# Designing a minibinder against an acyl carrier protein

The target is an acyl carrier protein family member from *Pelosinus fermentans* JBW45.

Target sequence: MSLKEVVNQLENIIREELRLGEGMKITYDTTLEEIGVDSITMMQLLVFIEERFGFEFGEDALLRGNMMCIHDLVDYILPRIQEDDNC

Starting binder: PNEELKELLKEAVELAREKNIDVSDEEYKKLEEAVESVPEDEKSQLMILLREIIYNMKSGSDEDNRFGIRLFKYLIIYLKSVLQ

Here is the predicted structure of the unmutated complex.
Amino acid sequence: MSLKEVVNQLENIIREELRLGEGMKITYDTTLEEIGVDSITMMQLLVFIEERFGFEFGEDALLRGNMMCIHDLVDYILPRIQEDDNC
Amino acid sequence: PNEELKELLKEAVELAREKNIDVSDEEYKKLEEAVESVPEDEKSQLMILLREIIYNMKSGSDEDNRFGIRLFKYLIIYLKSVLQ
């Protein structure tokens, strides 16, 4: 799965599952704060990502400063799905 | 608002224990204390999250149950951080 496809999936989760980010452009550099993700919504986002991509986040994913932007999420996701592809 | 949050927390913990998630009585009391310390502007969303956890844990679907369990585990991490 490509970086572009991961970003598209994240956009889909944010708009459809969380009902956030309507009317704004969500790109690789967009911050979760700009989208409206708070500490509570972050938990929902992480679980939706886990189900969509088939891995589990570590506890460090909830620490402030680790997940600030879409690219932080992509950087976490890509290695975990690319490793599965390399079976 | 705090009373309703505590009722929802109690129900979520009871459901988690039924699913063999270990929540000690000592840990539960800390979570109740944390609920009172959550910022007022976040308490409404916390109630929504707790209701979502309960709904998914009560579902007849294994997929929904797993979703609720994951949310519950993240909630515990968040609440512990509130006390820090």

All structures and binding outcomes described here were computed, not measured.

## The hydrophobic centre and its rim

The first design, Leu46→Phe + Phe67→Gln + Leu71→Ile, underperformed the starting binder in silico. Originally, binder Leu46 on helix 3 grazed target Ile40, while on helix 4 Phe67 lay against target Val47, Phe48 and Glu51, and Leu71 against Gln44 and Val47. The variant had no reliable pose, so any harm from disturbing this nonpolar cover could only be inferred.

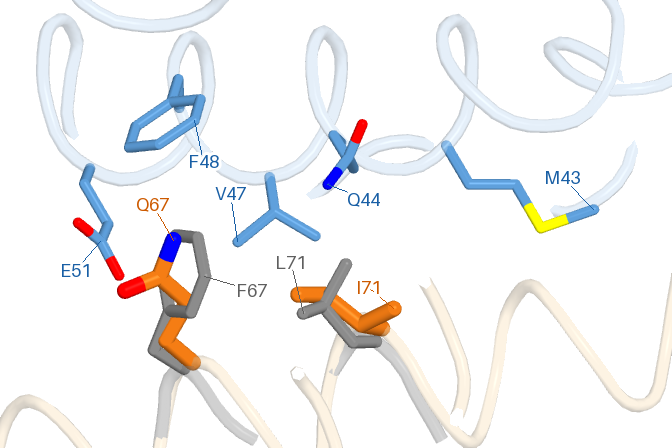
Phe67→Gln + Leu71→Ile near target Gln44, Val47, Phe48 and Glu51, with old side chains gray, new ones orange and target residues blue. These views use one predicted model apiece and draw its polar contacts as dashes; the discussion ignores those that don't recur across predictions.

Gln45→Lys + Leu49→Ser + Tyr74→Lys left the modelled interaction about the same. On binder helix 3, Lys45 gained a salt bridge to target Asp38, but Ser49 gave up leucine's packing on Ile40 and Met43. On helix 4, Lys74 replaced tyrosine's hydrogen bond to target Glu50 with a salt bridge. Gains and losses may have cancelled, and the starting binder remained the incumbent, the best design so far.

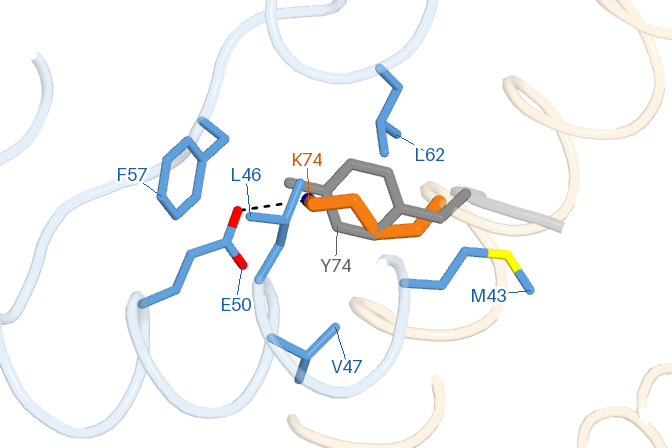
Tyr74→Lys among target Met43, Leu46, Val47, Glu50 and Leu62.

Tyr74→Phe alone outperformed the incumbent in silico and replaced it. Removing the hydroxyl cost the hydrogen bond to target Glu50, but the ring kept its packing on Met43, Leu46, Val47, Glu50 and Leu62 and added Phe57. This largely greasy pocket apparently had little need of a polar group.

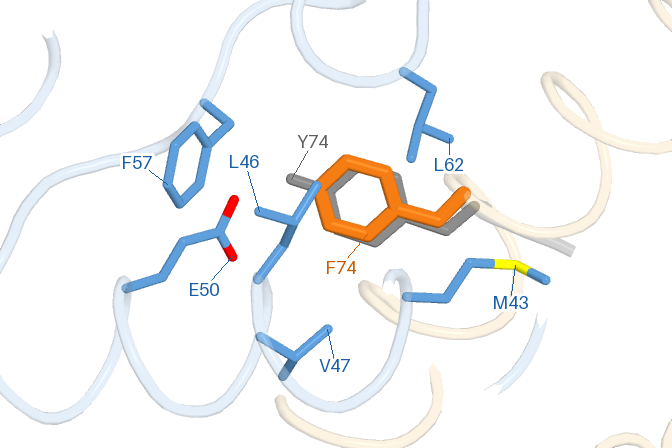
Tyr74→Phe beside target Met43, Leu46, Val47, Glu50, Phe57 and Leu62.

## The ends of the interface

With Glu63→Arg + Ser81→Gln, the modelled interaction got stronger, and both edits were kept. Binder Glu63, early in helix 4, had put a negative charge near target Glu51; arginine turned that likely repulsion into a salt bridge, although binder Phe67 lost contact with Glu51. At the helix's far end, Gln81 hydrogen-bonded to the backbone of target Leu62, where serine had made no lasting contact. Either edit could have helped.

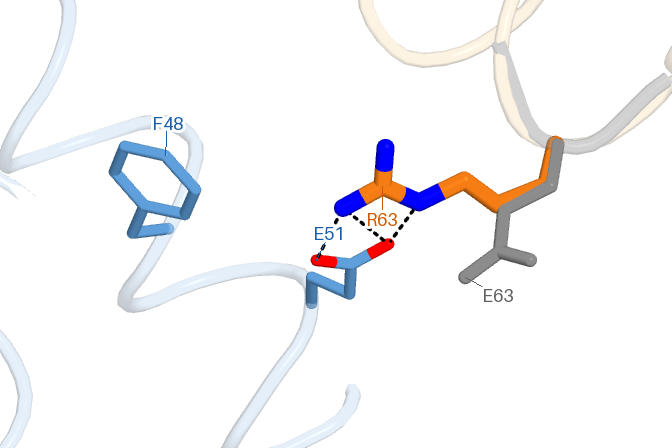
Glu63→Arg near target Phe48 and Glu51.

Glu42→Leu + Gln45→Lys + Met57→Leu, all on binder helix 3, outperformed the incumbent in silico and were carried forward. Leu42 settled against target Asp38 and Ile40, which glutamate had not engaged. Lys45 kept glutamine's contact with Ile40 and added a salt bridge to Asp38. Binder position 57 stayed off the target. Trading an acid for nonpolar and positive groups plausibly suited this patch, though no edit was isolated.

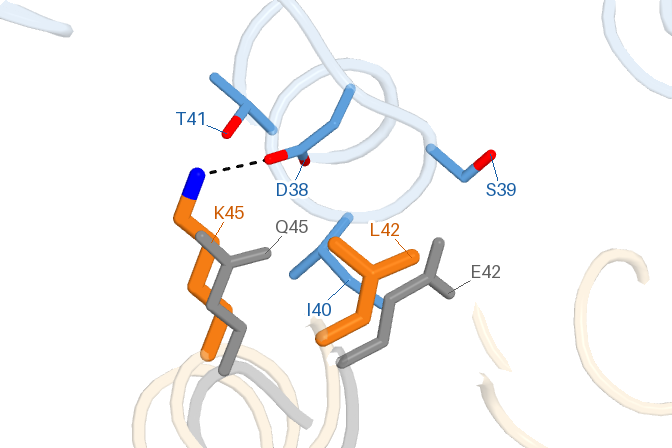
Gln45→Lys + Glu42→Leu near target Asp38 and Ile40.

## Around target Met43 and the acidic patches

Arg70→Tyr + Leu75→Ile, both on helix 4, made the modelled interaction much weaker and were dropped. Binder Arg70 had formed salt bridges with target Glu50 and Glu56. Tyrosine hydrogen-bonded to Glu50 and retained the bond to the Phe57 backbone, but offered no charge. Ile75 lost leucine's contact with target Met43. The pose also shifted, separating binder Leu42 and Lys45 from target Asp38.

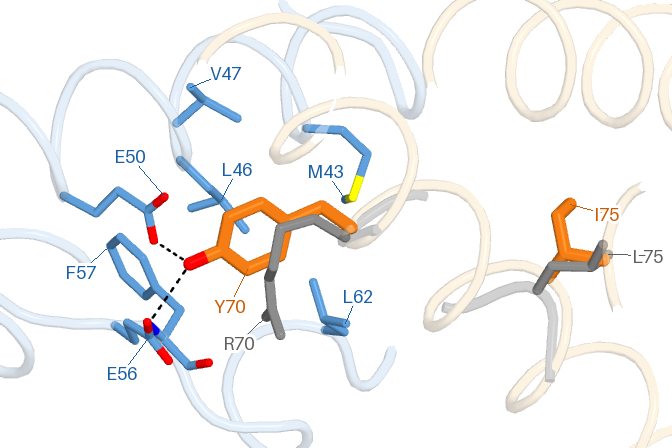
Arg70→Tyr + Leu75→Ile near target Met43, Glu50, Glu56 and Phe57, with the old binder laid onto the new pose.

The design with Leu42→Met + Arg70→Lys underperformed in silico, so the incumbent stayed. Binder Met42 touched the same target residues as leucine. Lys70 bridged to target Glu50 and Glu51 but lost Glu56 and the Phe57 backbone, while binder Arg66 displaced Arg63 as a partner of Glu51. Positive charge alone may not have been enough: arginine's broad guanidinium group can hold several partners at once.

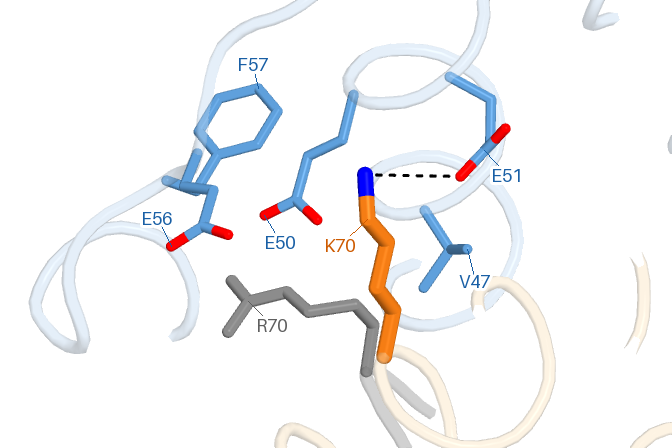
Arg70→Lys near target Glu50, Glu51, Glu56 and Phe57.

Leu75→Pro + Tyr78→Lys fell far below the incumbent in silico. Binder Leu75 had rested on target Met43, and Tyr78, a turn further along helix 4, on Ser39, Ile40 and Met43. No dependable pose emerged. Proline probably disrupted the helix, and lysine would have been a poor replacement for a ring on this surface.

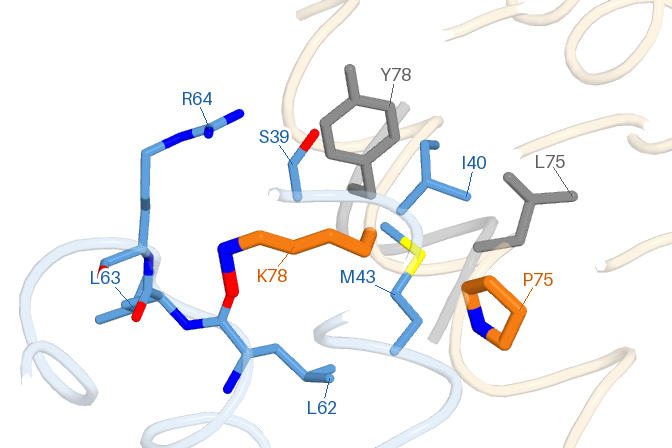
Tyr78→Lys + Leu75→Pro near target Ser39, Ile40 and Met43.

The modelled interaction got much weaker with Leu42→Tyr + Leu75→His, and neither edit was retained. Binder Tyr42 lost the packing on target Asp38 and Ile40, and His75 only brushed Met43. These rigid, more polar rings seemed to fit less well than leucine, though their separate effects were unknown.

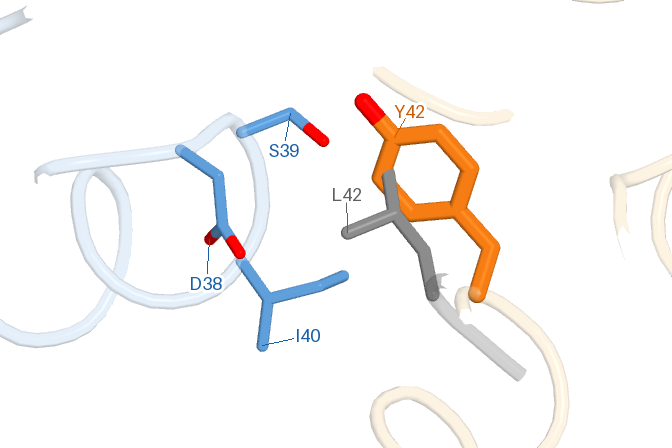
Leu42→Tyr beside target Asp38, Ser39 and Ile40.

Leu49→Ala + Arg70→Pro + Gln81→Glu underperformed heavily in silico and were discarded. Binder Leu49 had covered target Ile40, Met43 and Gln44, whereas the short alanine scarcely reached Ile40. Pro70 kept only the contact with target Val47, shedding arginine's polar bonds and probably straining helix 4. Glu81 lost the hydrogen bond to the target Leu62 backbone.

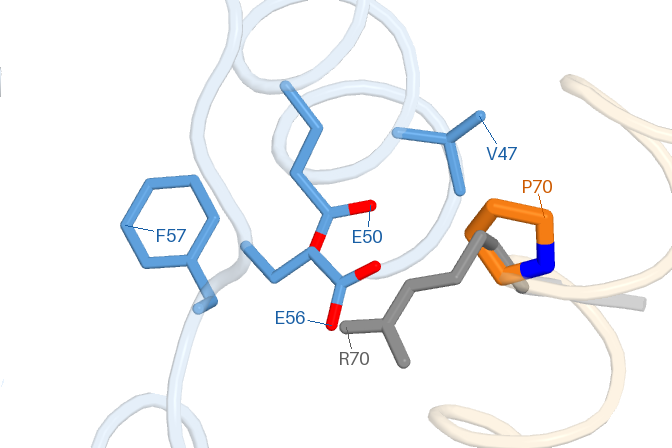
Arg70→Pro near target Val47, Glu50, Glu56 and Phe57.

## Along helix 4 and its neighbours

Ile77→Val made no appreciable difference to the modelled interaction, and isoleucine stayed. On binder helix 4, it had lain against target Glu59 and Leu62; valine touched Leu62 and Leu63 instead. This edge appeared to tolerate a slightly smaller nonpolar side chain.

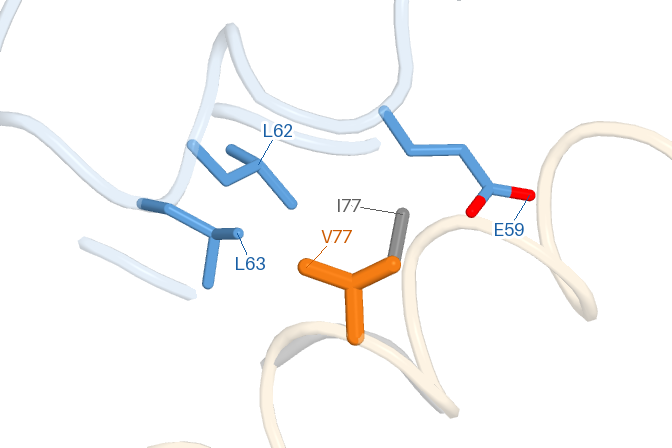
Ile77→Val near target Glu59, Leu62 and Leu63.

Under Arg63→Gln + Leu75→Pro, the modelled interaction became far weaker, leaving the incumbent in place. Neutral glutamine could not reproduce binder Arg63's salt bridge to target Glu51, and proline again replaced the leucine on target Met43. The complex could not be placed with confidence. Since the earlier Pro75 design had done likewise, this result said little about position 63.

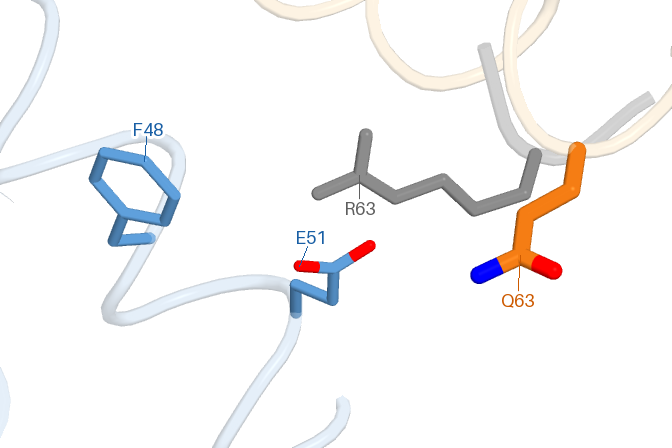
Arg63→Gln near target Phe48 and Glu51, with the variant laid onto the earlier design's pose.

Ile48→Asn + Phe74→Leu outperformed the incumbent in silico and took its place. Binder position 48, on helix 3, made no stable target contact before or after. Leu74 kept target Met43, Leu46 and Leu62 but let go of Val47, Glu50 and Phe57. The contacts did not explain the gain, and it could not be assigned to either edit.

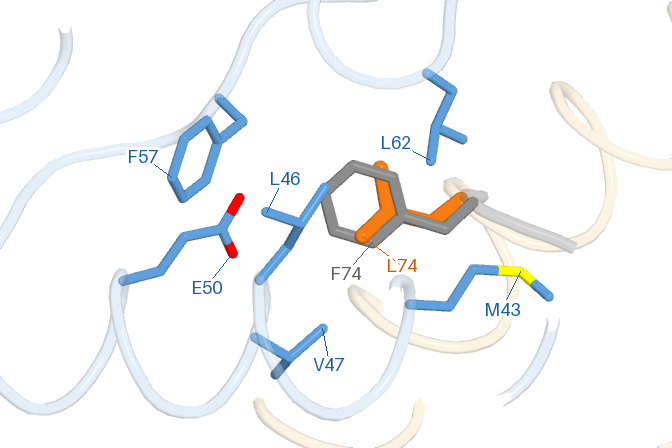
Phe74→Leu among target Met43, Leu46, Val47, Glu50, Phe57 and Leu62.

Lys45→Leu + Glu52→Lys + Leu75→Arg greatly weakened the modelled interaction and were rejected. The edits removed the binder side chains that had formed a salt bridge with target Asp38, hydrogen-bonded to Gln44 and packed on Met43, respectively. Without a trustworthy pose, the cause remained uncertain, although burying arginine against methionine would probably be costly.

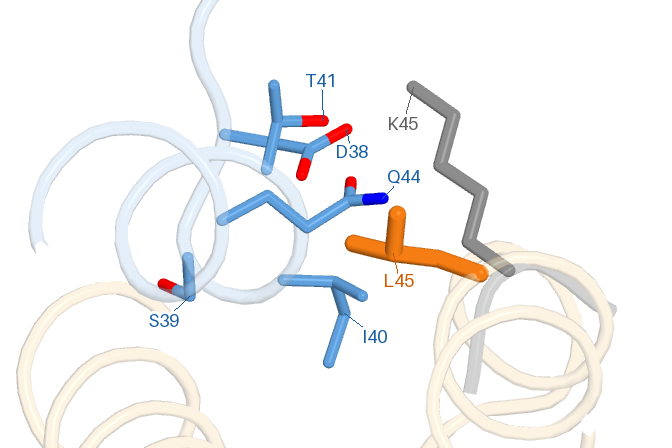
Lys45→Leu near target Asp38 and Ile40, with the variant laid onto the earlier design's pose.

The design carrying Asp22→Asn + Asp62→Pro performed about as well as the incumbent in silico and was not adopted. Neither binder position, 22 in a loop or 62 at the start of helix 4, held a target contact before or after. Proline is often tolerated in a helix's first turn, which may explain why it did no evident harm here.

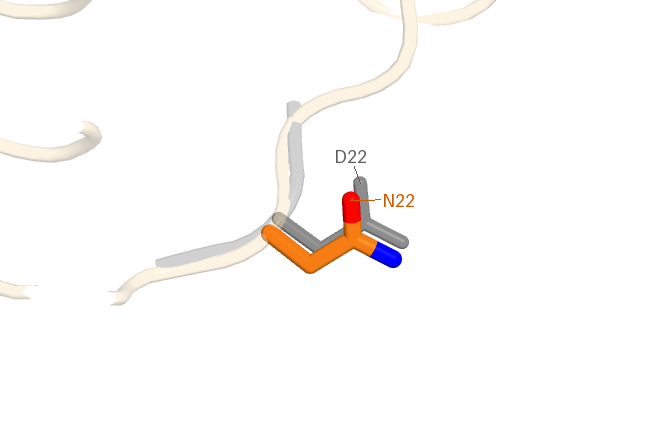
Asp22→Asn, with no target residue close enough to be drawn.

With Ile77→Gly + Tyr78→Phe, the modelled interaction got weaker, and the incumbent stood. Binder Phe78 preserved tyrosine's packing on target Ser39, Ile40 and Met43, but Gly77 lost Glu59 and Leu62. Glycine, which lacks a side chain and favors helices poorly, was the likelier cause, though it was not tested alone.

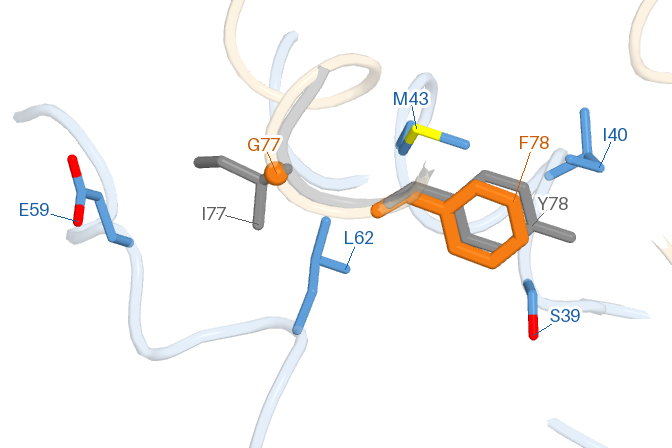
Tyr78→Phe + Ile77→Gly near target Ser39, Ile40, Met43, Glu59 and Leu62.

## The interface as a whole

The best design carried Glu42→Leu + Gln45→Lys + Ile48→Asn + Met57→Leu + Glu63→Arg + Tyr74→Leu + Ser81→Gln. It far outperformed the starting binder in silico, with a confidently predicted interface.

Final binder: PNEELKELLKEAVELAREKNIDVSDEEYKKLEEAVESVPEDLKSKLMNLLREIIYNLKSGSDRDNRFGIRLFKLLIIYLKQVLQ

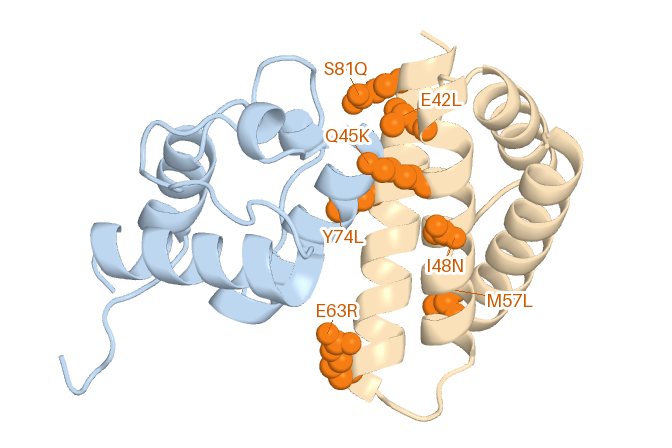
The final complex, with the target pale blue, the binder pale orange and side chains that differ from the start as orange spheres.

The predictions favored a nonpolar centre built from binder helices 3 and 4. Binder Leu42, Leu46, Leu49 and Tyr78 covered target Ile40, while Phe67 and Leu71 covered Val47. Around target Met43 and Leu62, the favored choices were leucine or phenylalanine at binder position 74, leucine at 75, isoleucine or valine at 77 and glutamine at 81.

At the rim, they favored positive charges facing the target's acids: binder Lys45 for Asp38, Arg63 for Glu51, and Arg70 for Glu50 and Glu56. Binder Glu52 supplied a hydrogen bond to target Gln44.

The predictions argued against replacing binder Arg70 or Leu75, placing proline or glycine in the body of helix 4, and leaving an acid opposite target Glu51. Most of these preferences came from combined edits, so they were less certain for any single position.